# Minibinder variants against the probable diguanylate cyclase YeaP

The target is the probable diguanylate cyclase YeaP from uncultured Dorea sp., possibly a single domain of it: MPNYPDSIQDLEPLSGLYIRKRFLNEVRTFLDQKHPQGWCIVAIDIENFKLFNDWYGQDSGDYLLLEIAAYLRNLHQEDNYITGHFSADDFFICMPDDSHKLRHIYATIYHYIDKLEQDDSFFHPSASIRLKTNL

The starting design is a 64-residue minibinder: MIIFRSSKKESQEEIEKLIDNPKELAKYIREKGVADTEEEARELASFIIKIYKNGLLEFYMRLP

Predicted complex (target, then binder):
Amino acid sequence: MPNYPDSIQDLEPLSGLYIRKRFLNEVRTFLDQKHPQGWCIVAIDIENFKLFNDWYGQDSGDYLLLEIAAYLRNLHQEDNYITGHFSADDFFICMPDDSHKLRHIYATIYHYIDKLEQDDSFFHPSASIRLKTNL
Amino acid sequence: MIIFRSSKKESQEEIEKLIDNPKELAKYIREKGVADTEEEARELASFIIKIYKNGLLEFYMRLP
Repeated sequence: MPNYPDSIQDLEPLSGLYIRKRFLNEVRTFLDQKHPQGWCIVAIDIENFKLFNDWYGQDSGDYLLLEIAAYLRNLHQEDNYITGHFSADDFFICMPDDSHKLRHIYATIYHYIDKLEQDDSFFHPSASIRLKTNL
Repeated sequence: MIIFRSSKKESQEEIEKLIDNPKELAKYIREKGVADTEEEARELASFIIKIYKNGLLEFYMRLP
């Protein structure tokens, strides 16, 4: 069967990113068809996201997820990275292991979190980005 | 941000045996020389557990 265009059922309802099954199929297809050199898997992890939602409300948490999702959709559209949103705050990227780009992605996501915290000094959720690299 | 260097010293079979024991998985990772410190080993173990639970471990093991 040829690959179908993206359909709504392959997309996470909040973020519009690939769900787990579609993300895995895209990565499998990529690895089967290419001899990738210097690619990595990125896991984006928002520390204390549940506590952030408890403190600021779920609407604020959803806003943060939407900001991250929009950024990841742009990486997919402009740079052809494979991006996914599996559940809650679980985001994944398959991309070239480019240290400058990886640091920029981290800085961008950190900025989104930092921007939301500027009105409250008592509480600081944070993000961590974990990578595997073959360098 | 934490960046891990693949050494291809890990065995998927051994990782899967240890997946439910983060402390022992970190010890395995440290003993294989994949991580240079115990802190790095714990962080890599956490990452491996996360990608295993999400079905990504086989792809991680296939990366060159």

The site combines a helical face of the target (Phe23, Leu24, Val27, Arg28, Leu31), neighbouring strands (Trp39 to Ala43, Phe86, Phe92) and the C-terminal stretch from Ile129 to Leu135. The starting binder pairs its N-terminal strand with that stretch, while its third and fourth helices and its tail cover the rest.

All structures and outcomes here are computed predictions, and none has been confirmed by experiment. Each variant is built from and compared with the incumbent, the best design so far. Replaced residues belong to the binder, and the partners they touch belong to the target.

## 1. Ile2→Val, Arg62→Lys, Pro64→Asp

Ile2 pairs its backbone with target Ile129. Arg62 rests on Leu31 and forms a salt bridge with Asp32, and Pro64 lies against Pro36 and Gln37. The variant is expected to be a weaker binder. It has no reliable placement on the target, so contacts cannot show which replacement matters.

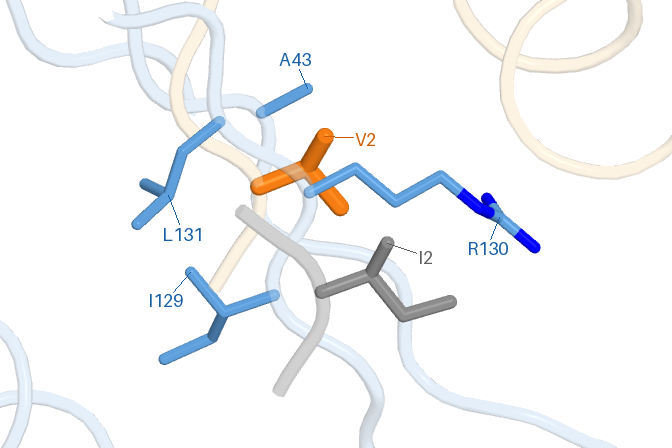
Ile2→Val overlaid on the incumbent's pose near Ile129 and Leu131, with the old side chain gray, the new one orange and target residues blue. Throughout, dashed lines are the polar contacts of just the one model drawn; the text follows the consensus of the predictions, so the two can differ.

## 2. Phe4→Tyr, Phe47→Ser, Glu58→Gln

Phe4 makes backbone hydrogen bonds with target Leu131 and Thr133, Phe47 covers Ala43, Arg130 and Lys132, and Glu58 pairs with Arg28. The result is a large predicted loss, with the binding mode unresolved. Serine gives up an aromatic surface and glutamine a charge, and either could contribute.

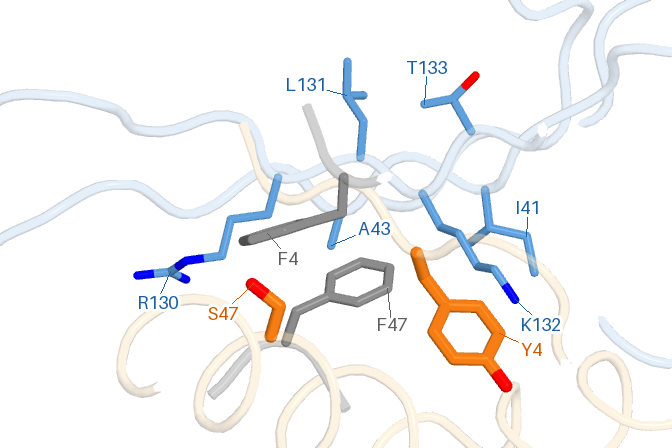
Phe4→Tyr and Phe47→Ser overlaid on the incumbent's pose near target Ala43, Leu131 and Lys132.

## 3. Met1→Trp, Phe47→Leu, Leu63→Gln

Met1 touches target Leu102, Arg103, Tyr106 and Leu131. Phe47 sits over Ala43, Arg130 and Lys132, and Leu63 lies along Trp39, Cys40 and Ile41. This variant comes out far behind in the prediction and finds no dependable pose. Tryptophan may be too bulky, or glutamine too polar for its greasy surroundings.

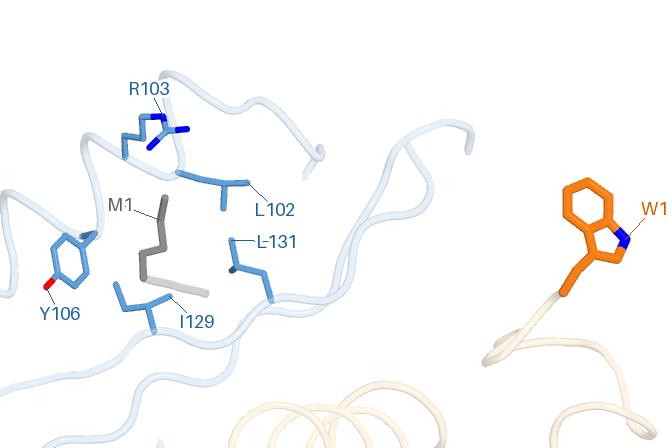
Met1→Trp overlaid on the incumbent's pose near target Leu102, Tyr106 and Leu131.

## 4. Phe4→Tyr, Phe47→Tyr, Phe59→Val

Phe4 is backbone-paired with target Leu131 and Thr133, and Phe47 meets Ala43, Arg130 and Lys132. Phe59 spans Leu24, Val27, Arg28 and Leu31. The variant strongly outperforms in silico and becomes the incumbent.

Tyr47 stays on Ala43 and hydrogen-bonds to the backbone of Ile41. Val59 retains Leu24, Val27 and Leu31, while Tyr4 has no consistent partner. Binder Ile3 gains contact with Leu135, Ile51 reaches Phe92, and Pro64 trades Pro36 for a backbone bond with Trp39. A smaller residue at 59 may let the helix seat better, and the hydroxyl at 47 may help, but neither is tested alone.

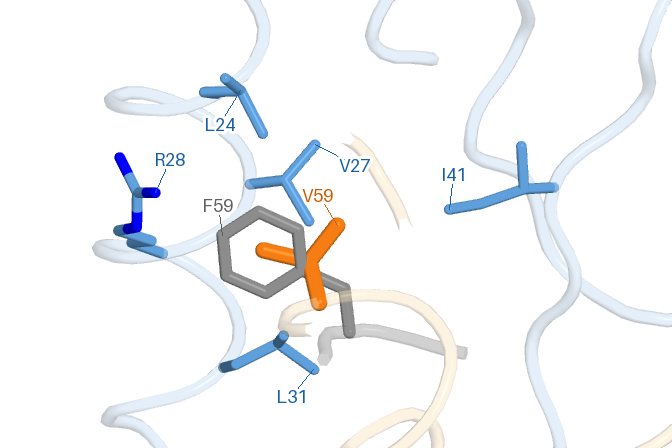
Phe59→Val beside target Leu24, Val27, Arg28 and Leu31.

## 5. Asn54→Asp, Tyr60→Phe, Arg62→Lys

Asn54 makes a backbone hydrogen bond to target Arg20 and rests against Phe86 and Phe92. Tyr60 grazes Ile41, and Arg62 meets Leu31 and Asp32. The variant is expected to be a much weaker binder, and its position is uncertain. One plausible cost is a negative charge at 54, beside aromatic rings and near target Asp90.

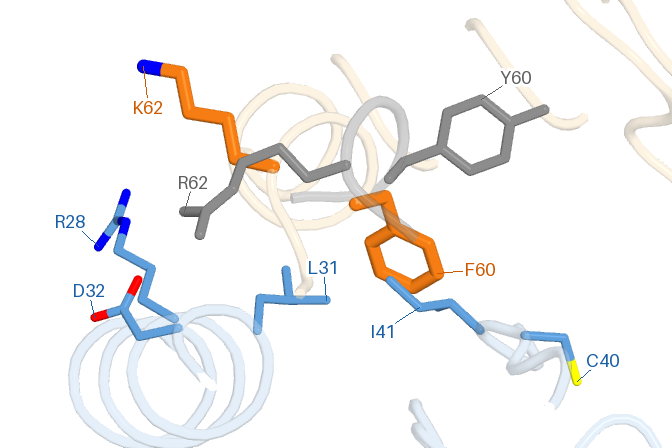
Tyr60→Phe and Arg62→Lys overlaid on the incumbent's pose near target Leu31, Asp32 and Ile41.

## 6. Asn54→His, Tyr60→His, Arg62→Ile

Asn54 sits among target Arg20, Phe86 and Phe92, Tyr60 brushes Ile41, and Arg62 engages Leu31 and Asp32. A large predicted loss follows, without a trustworthy pose. Histidine may fit poorly at 54, and isoleucine cannot form a salt bridge, but the effects cannot be separated.

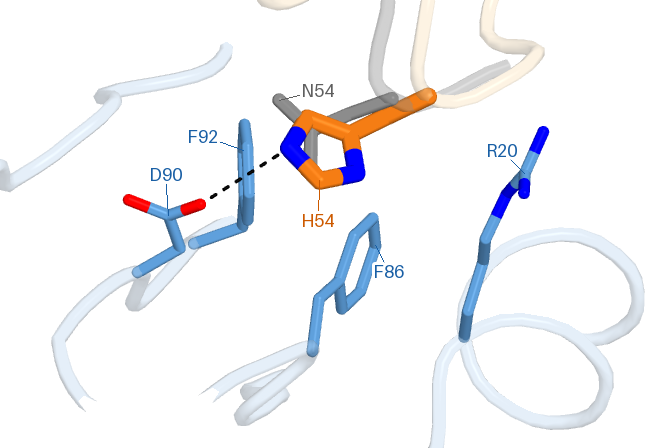
Asn54→His with target Arg20, Phe86, Asp90 and Phe92.

## 7. Ile2→Met, Ile3→Leu, Glu43→Arg

Ile2 lightly touches target Thr133 and Asn134, Ile3 rests on Leu135, and Glu43 now has no regular partner. The variant badly underperforms in silico and does not dock convincingly. Both isoleucines give way to residues without β-branching, which may destabilize the strand. The charge reversal could also matter.

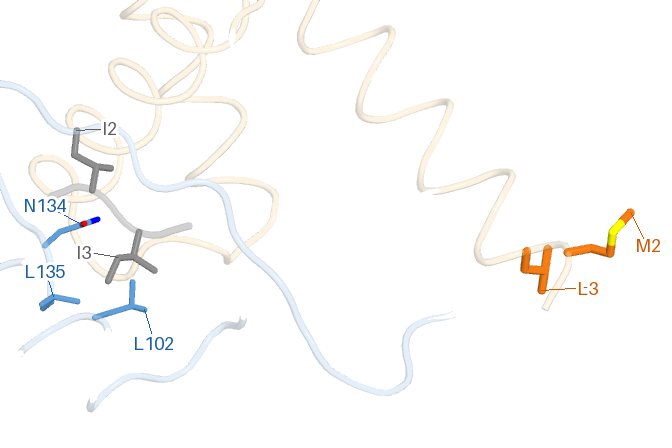
Ile3→Leu and Ile2→Met overlaid on the incumbent's pose near target Leu102, Asn134 and Leu135.

## 8. Gln12→Lys, Ile51→Leu, Arg62→Lys

Gln12 makes no lasting contact, Ile51 touches target Phe92, and Arg62 lies on Leu31 and pairs with Asp32. This variant comes out ahead in the prediction and is carried forward.

Lys12 has no steady partner either, Leu51 only skims Ile41, and Lys62 just reaches Leu31, without the salt bridge. Binder Tyr47 loses its bond to Ile41 and, like Lys50, leaves Ala43. The gains are in the N-terminal strand, where Ile2 pairs with the backbone of Ala43 and touches Thr133, and Ile3 reaches Cys40. The benefit may come from this reseating, though the new side chains' own contacts do not explain it.

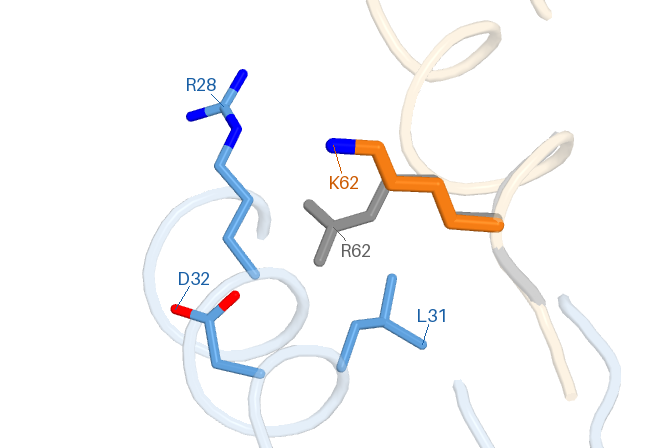
Arg62→Lys beside target Arg28, Leu31 and Asp32.

## 9. Ile3→Asp, Glu58→Asp, Lys62→Met

Ile3 nestles among target Cys40, Leu102 and Leu135 and makes a backbone hydrogen bond to Asn134. Glu58 pairs with Arg28, and Lys62 grazes Leu31. The predicted loss is large.

The binder shifts, and neither aspartate holds a contact. Met62 lies against Arg28 and Leu31, but Met1 leaves Val42, Leu102 and Ile105. A charge probably suits the hydrophobic site at 3 poorly, and Asp58 may be too short to reach Arg28.

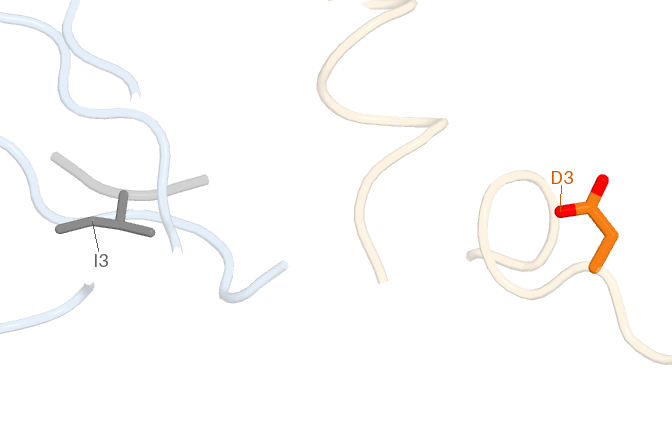
Ile3→Asp with the old binder overlaid on the new pose, and no target residue close enough to draw.

## 10. Glu43→Gln, Tyr47→Asn, Leu63→Asn

Glu43 lacks a stable contact, Tyr47 brushes target Lys132, and Leu63 covers Trp39, Cys40 and Ile41. The variant falls far behind in the prediction, with no credible pose. As in variant 3, an amide at 63 may be a poor match for the hydrophobic patch.

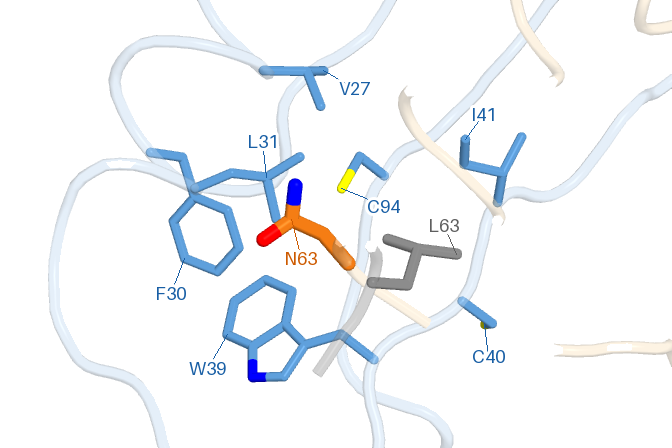
Leu63→Asn overlaid on the incumbent's pose near target Leu31, Trp39, Cys40 and Ile41.

## 11. Tyr4→Phe, Asn54→Leu, Leu63→Ile

Tyr4 now lies against target Ile41 and pairs with its backbone. Asn54 meets Arg20, Phe86 and Phe92, and Leu63 contacts Trp39 to Ile41. The variant is expected to be a far weaker binder.

Phe4 preserves the Ile41 contacts, but Leu54 loses Phe86 and Ile63 disengages. Binder Lys50 also loses a salt bridge with Asp45, Val59 leaves Leu31, and Pro64 loses its bond to Trp39. The loosened tail suggests that shape matters at 63 as well as hydrophobicity.

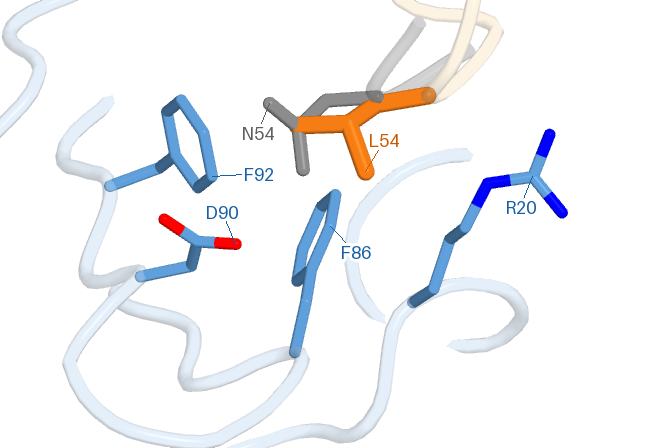
Asn54→Leu among target Arg20, Phe86, Asp90 and Phe92.

## 12. Ile2→Leu, Glu58→Ala, Leu63→Pro

Ile2 pairs with the backbone of target Ala43 and touches Lys132 to Asn134. Glu58 bridges to Arg28, and Leu63 rests on Trp39 to Ile41. The variant underperforms heavily in silico, and its placement is unclear. Alanine cannot keep the salt bridge, and proline may distort the tail.

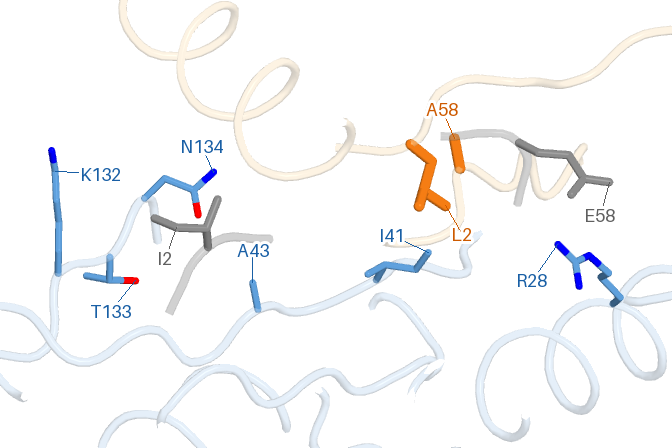
Ile2→Leu and Glu58→Ala overlaid on the incumbent's pose near target Arg28, Ala43 and Thr133.

## 13. Ile3→Thr, Asn54→Phe, Glu58→Asp

Ile3 contacts target Cys40, Leu102, Asn134 and Leu135. Asn54 adjoins Arg20, Phe86 and Phe92, and Glu58 pairs with Arg28. The outcome is a large predicted loss.

Phe54 keeps its neighbours and adds Asp90, but the binder moves. Thr3 touches Thr133 and Leu135, and Asp58 again misses Arg28. Binder Ile2 and Tyr4 pair with Leu131 and Thr133, and Tyr47 bonds to Ile41 again, while Met1 loses Val42, Ile105 and Lys132. The new contacts apparently fail to make up for the displaced strand and missing salt bridge.

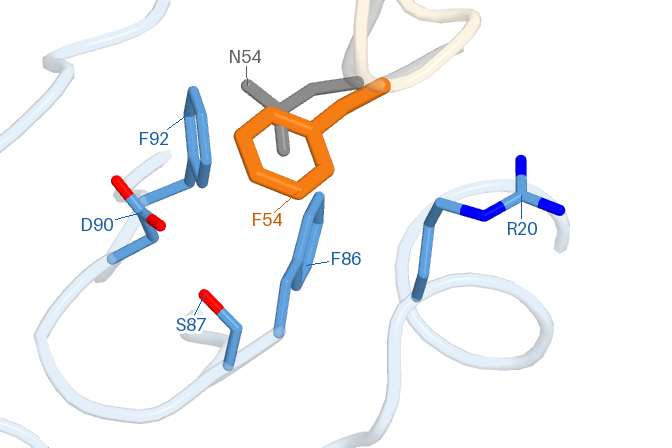
Asn54→Phe among target Arg20, Phe86, Asp90 and Phe92.

## 14. Glu43→Met, Asn54→Gln, Pro64→Phe

Glu43 has no persistent partner, and Asn54 meets target Arg20, Phe86 and Phe92. Pro64 rests on Trp39 and makes backbone bonds with Gly38 and Trp39. The variant comes out well behind in the prediction, with no reliable pose to explain why. Glutamine may be too long at 54, or the tail may need proline's rigidity.

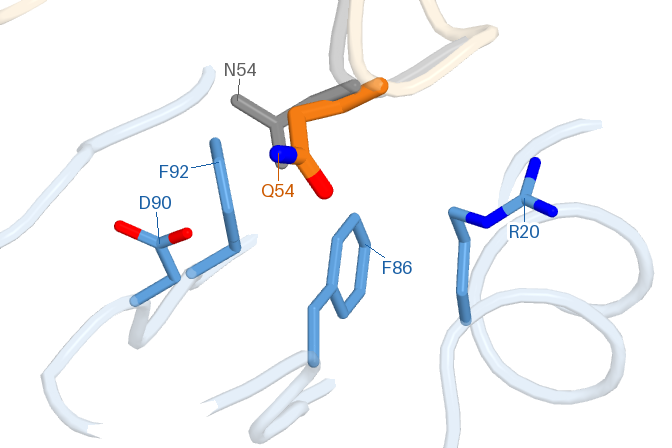
Asn54→Gln with target Arg20, Phe86, Asp90 and Phe92.

## 15. Met1→Val, Ile2→Tyr, Val59→Tyr

Met1 reaches target Val42, Ile44, Leu102, Ile105 and Tyr106, and its backbone bonds to Lys132, Thr133 and Asn134. Ile2 lies between Ala43 and that same stretch, and Val59 covers Leu24, Val27 and Leu31. The variant is expected to be a much weaker binder.

Val1 retains only Tyr106, and Tyr2 skims Leu131 and Thr133. Tyr59 adds Arg28 and Tyr47 regains Ile41 and Ala43, but Tyr4 loses Ile41 and Ile3 its bond to Asn134. The likely cost is a dislodged strand, perhaps because valine cannot fill methionine's pocket.

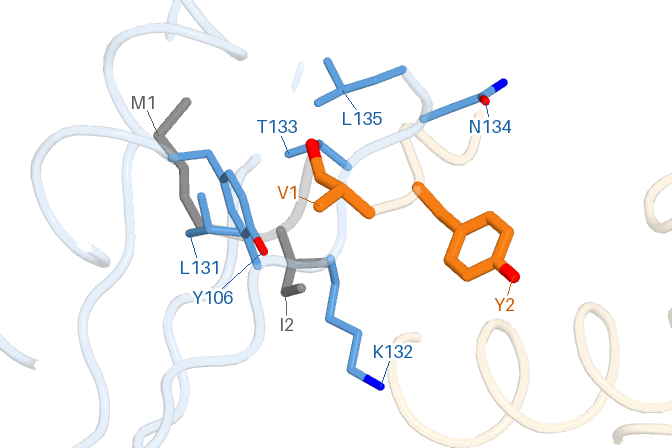
Met1→Val and Ile2→Tyr near target Tyr106, Leu131 and Thr133, with the old binder overlaid on the new pose.

## 16. Tyr47→Asp, Leu56→Lys, Pro64→Leu

Tyr47 grazes target Lys132, Leu56 sits among Phe23, Leu24, Phe86 and Phe92, and Pro64 holds Gly38 and Trp39. The predicted loss is large and the pose unresolved. Burying lysine in the hydrophobic cluster around 56 is a likely penalty, though it is not isolated.

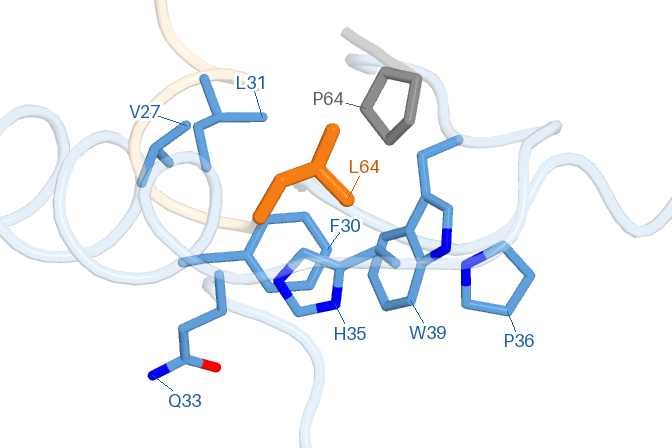
Pro64→Leu overlaid on the incumbent's pose near target His35, Pro36 and Trp39.

## 17. Tyr4→Arg, Tyr47→Lys, Leu51→Phe

Tyr4 pairs with and leans on target Ile41, while Tyr47 and Leu51 lightly touch Lys132 and Ile41, respectively. The variant strongly underperforms in silico and has no dependable pose. Replacing two aromatic rings with positive charges may disturb the interface or the binder's own fold.

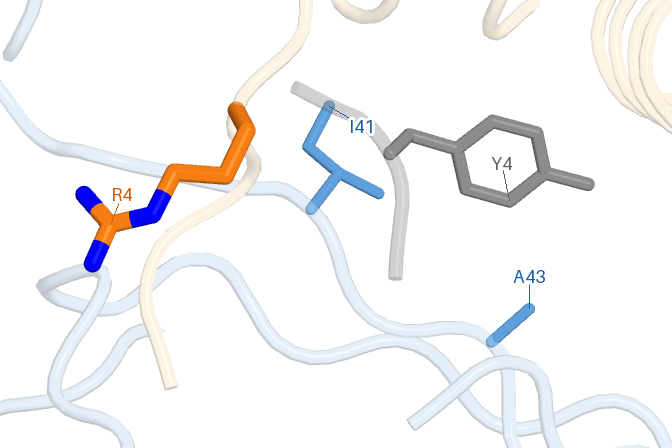
Tyr4→Arg overlaid on the incumbent's pose near target Ile41 and Ala43.

## What the predictions favor

The best design is variant 8, which carries Phe4→Tyr, Gln12→Lys, Phe47→Tyr, Ile51→Leu, Phe59→Val and Arg62→Lys. Its interface is confidently modelled, and it is expected to be a much stronger binder than the start.

Its sequence is: MIIYRSSKKESKEEIEKLIDNPKELAKYIREKGVADTEEEARELASYIIKLYKNGLLEVYMKLP

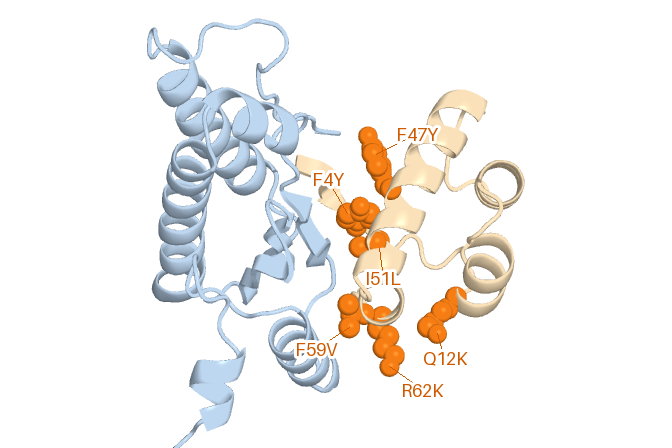
The whole final complex, with the target pale blue, the binder pale orange and side chains that differ from the start as orange spheres.

Replacements always come in groups, so preferences at single positions are inferences. The predictions favor an N-terminal binder strand paired with target Ile41 and Ala43 on one side and Lys132 to Asn134 on the other. That strand carries a long, flexible hydrophobic residue at 1, isoleucines at 2 and 3, and an aromatic ring at 4.

Elsewhere on the binder, they favor leucine at 56 in the target's Phe23, Leu24, Phe86 and Phe92 cluster, compact valine at 59 against the target helix, and Leu63 and Pro64 along Trp39. Asn54 is retained beside Phe86 and Phe92, as is a tyrosine at 47, despite its scant final contact. Binder Arg5, Lys50 and Glu58 form salt bridges with target Asp97, Asp45 and Arg28, whereas the bridge from 62 to Asp32 appears dispensable.

The changes to avoid are polar or charged side chains at 3, 56 and 63, a shorter or neutral residue at 58, and loss of the ring at 47. Even conservative swaps at 2, 54 and 63 appear only in variants with predicted losses, and extra local contacts do not seem to compensate for unseating the N-terminal strand.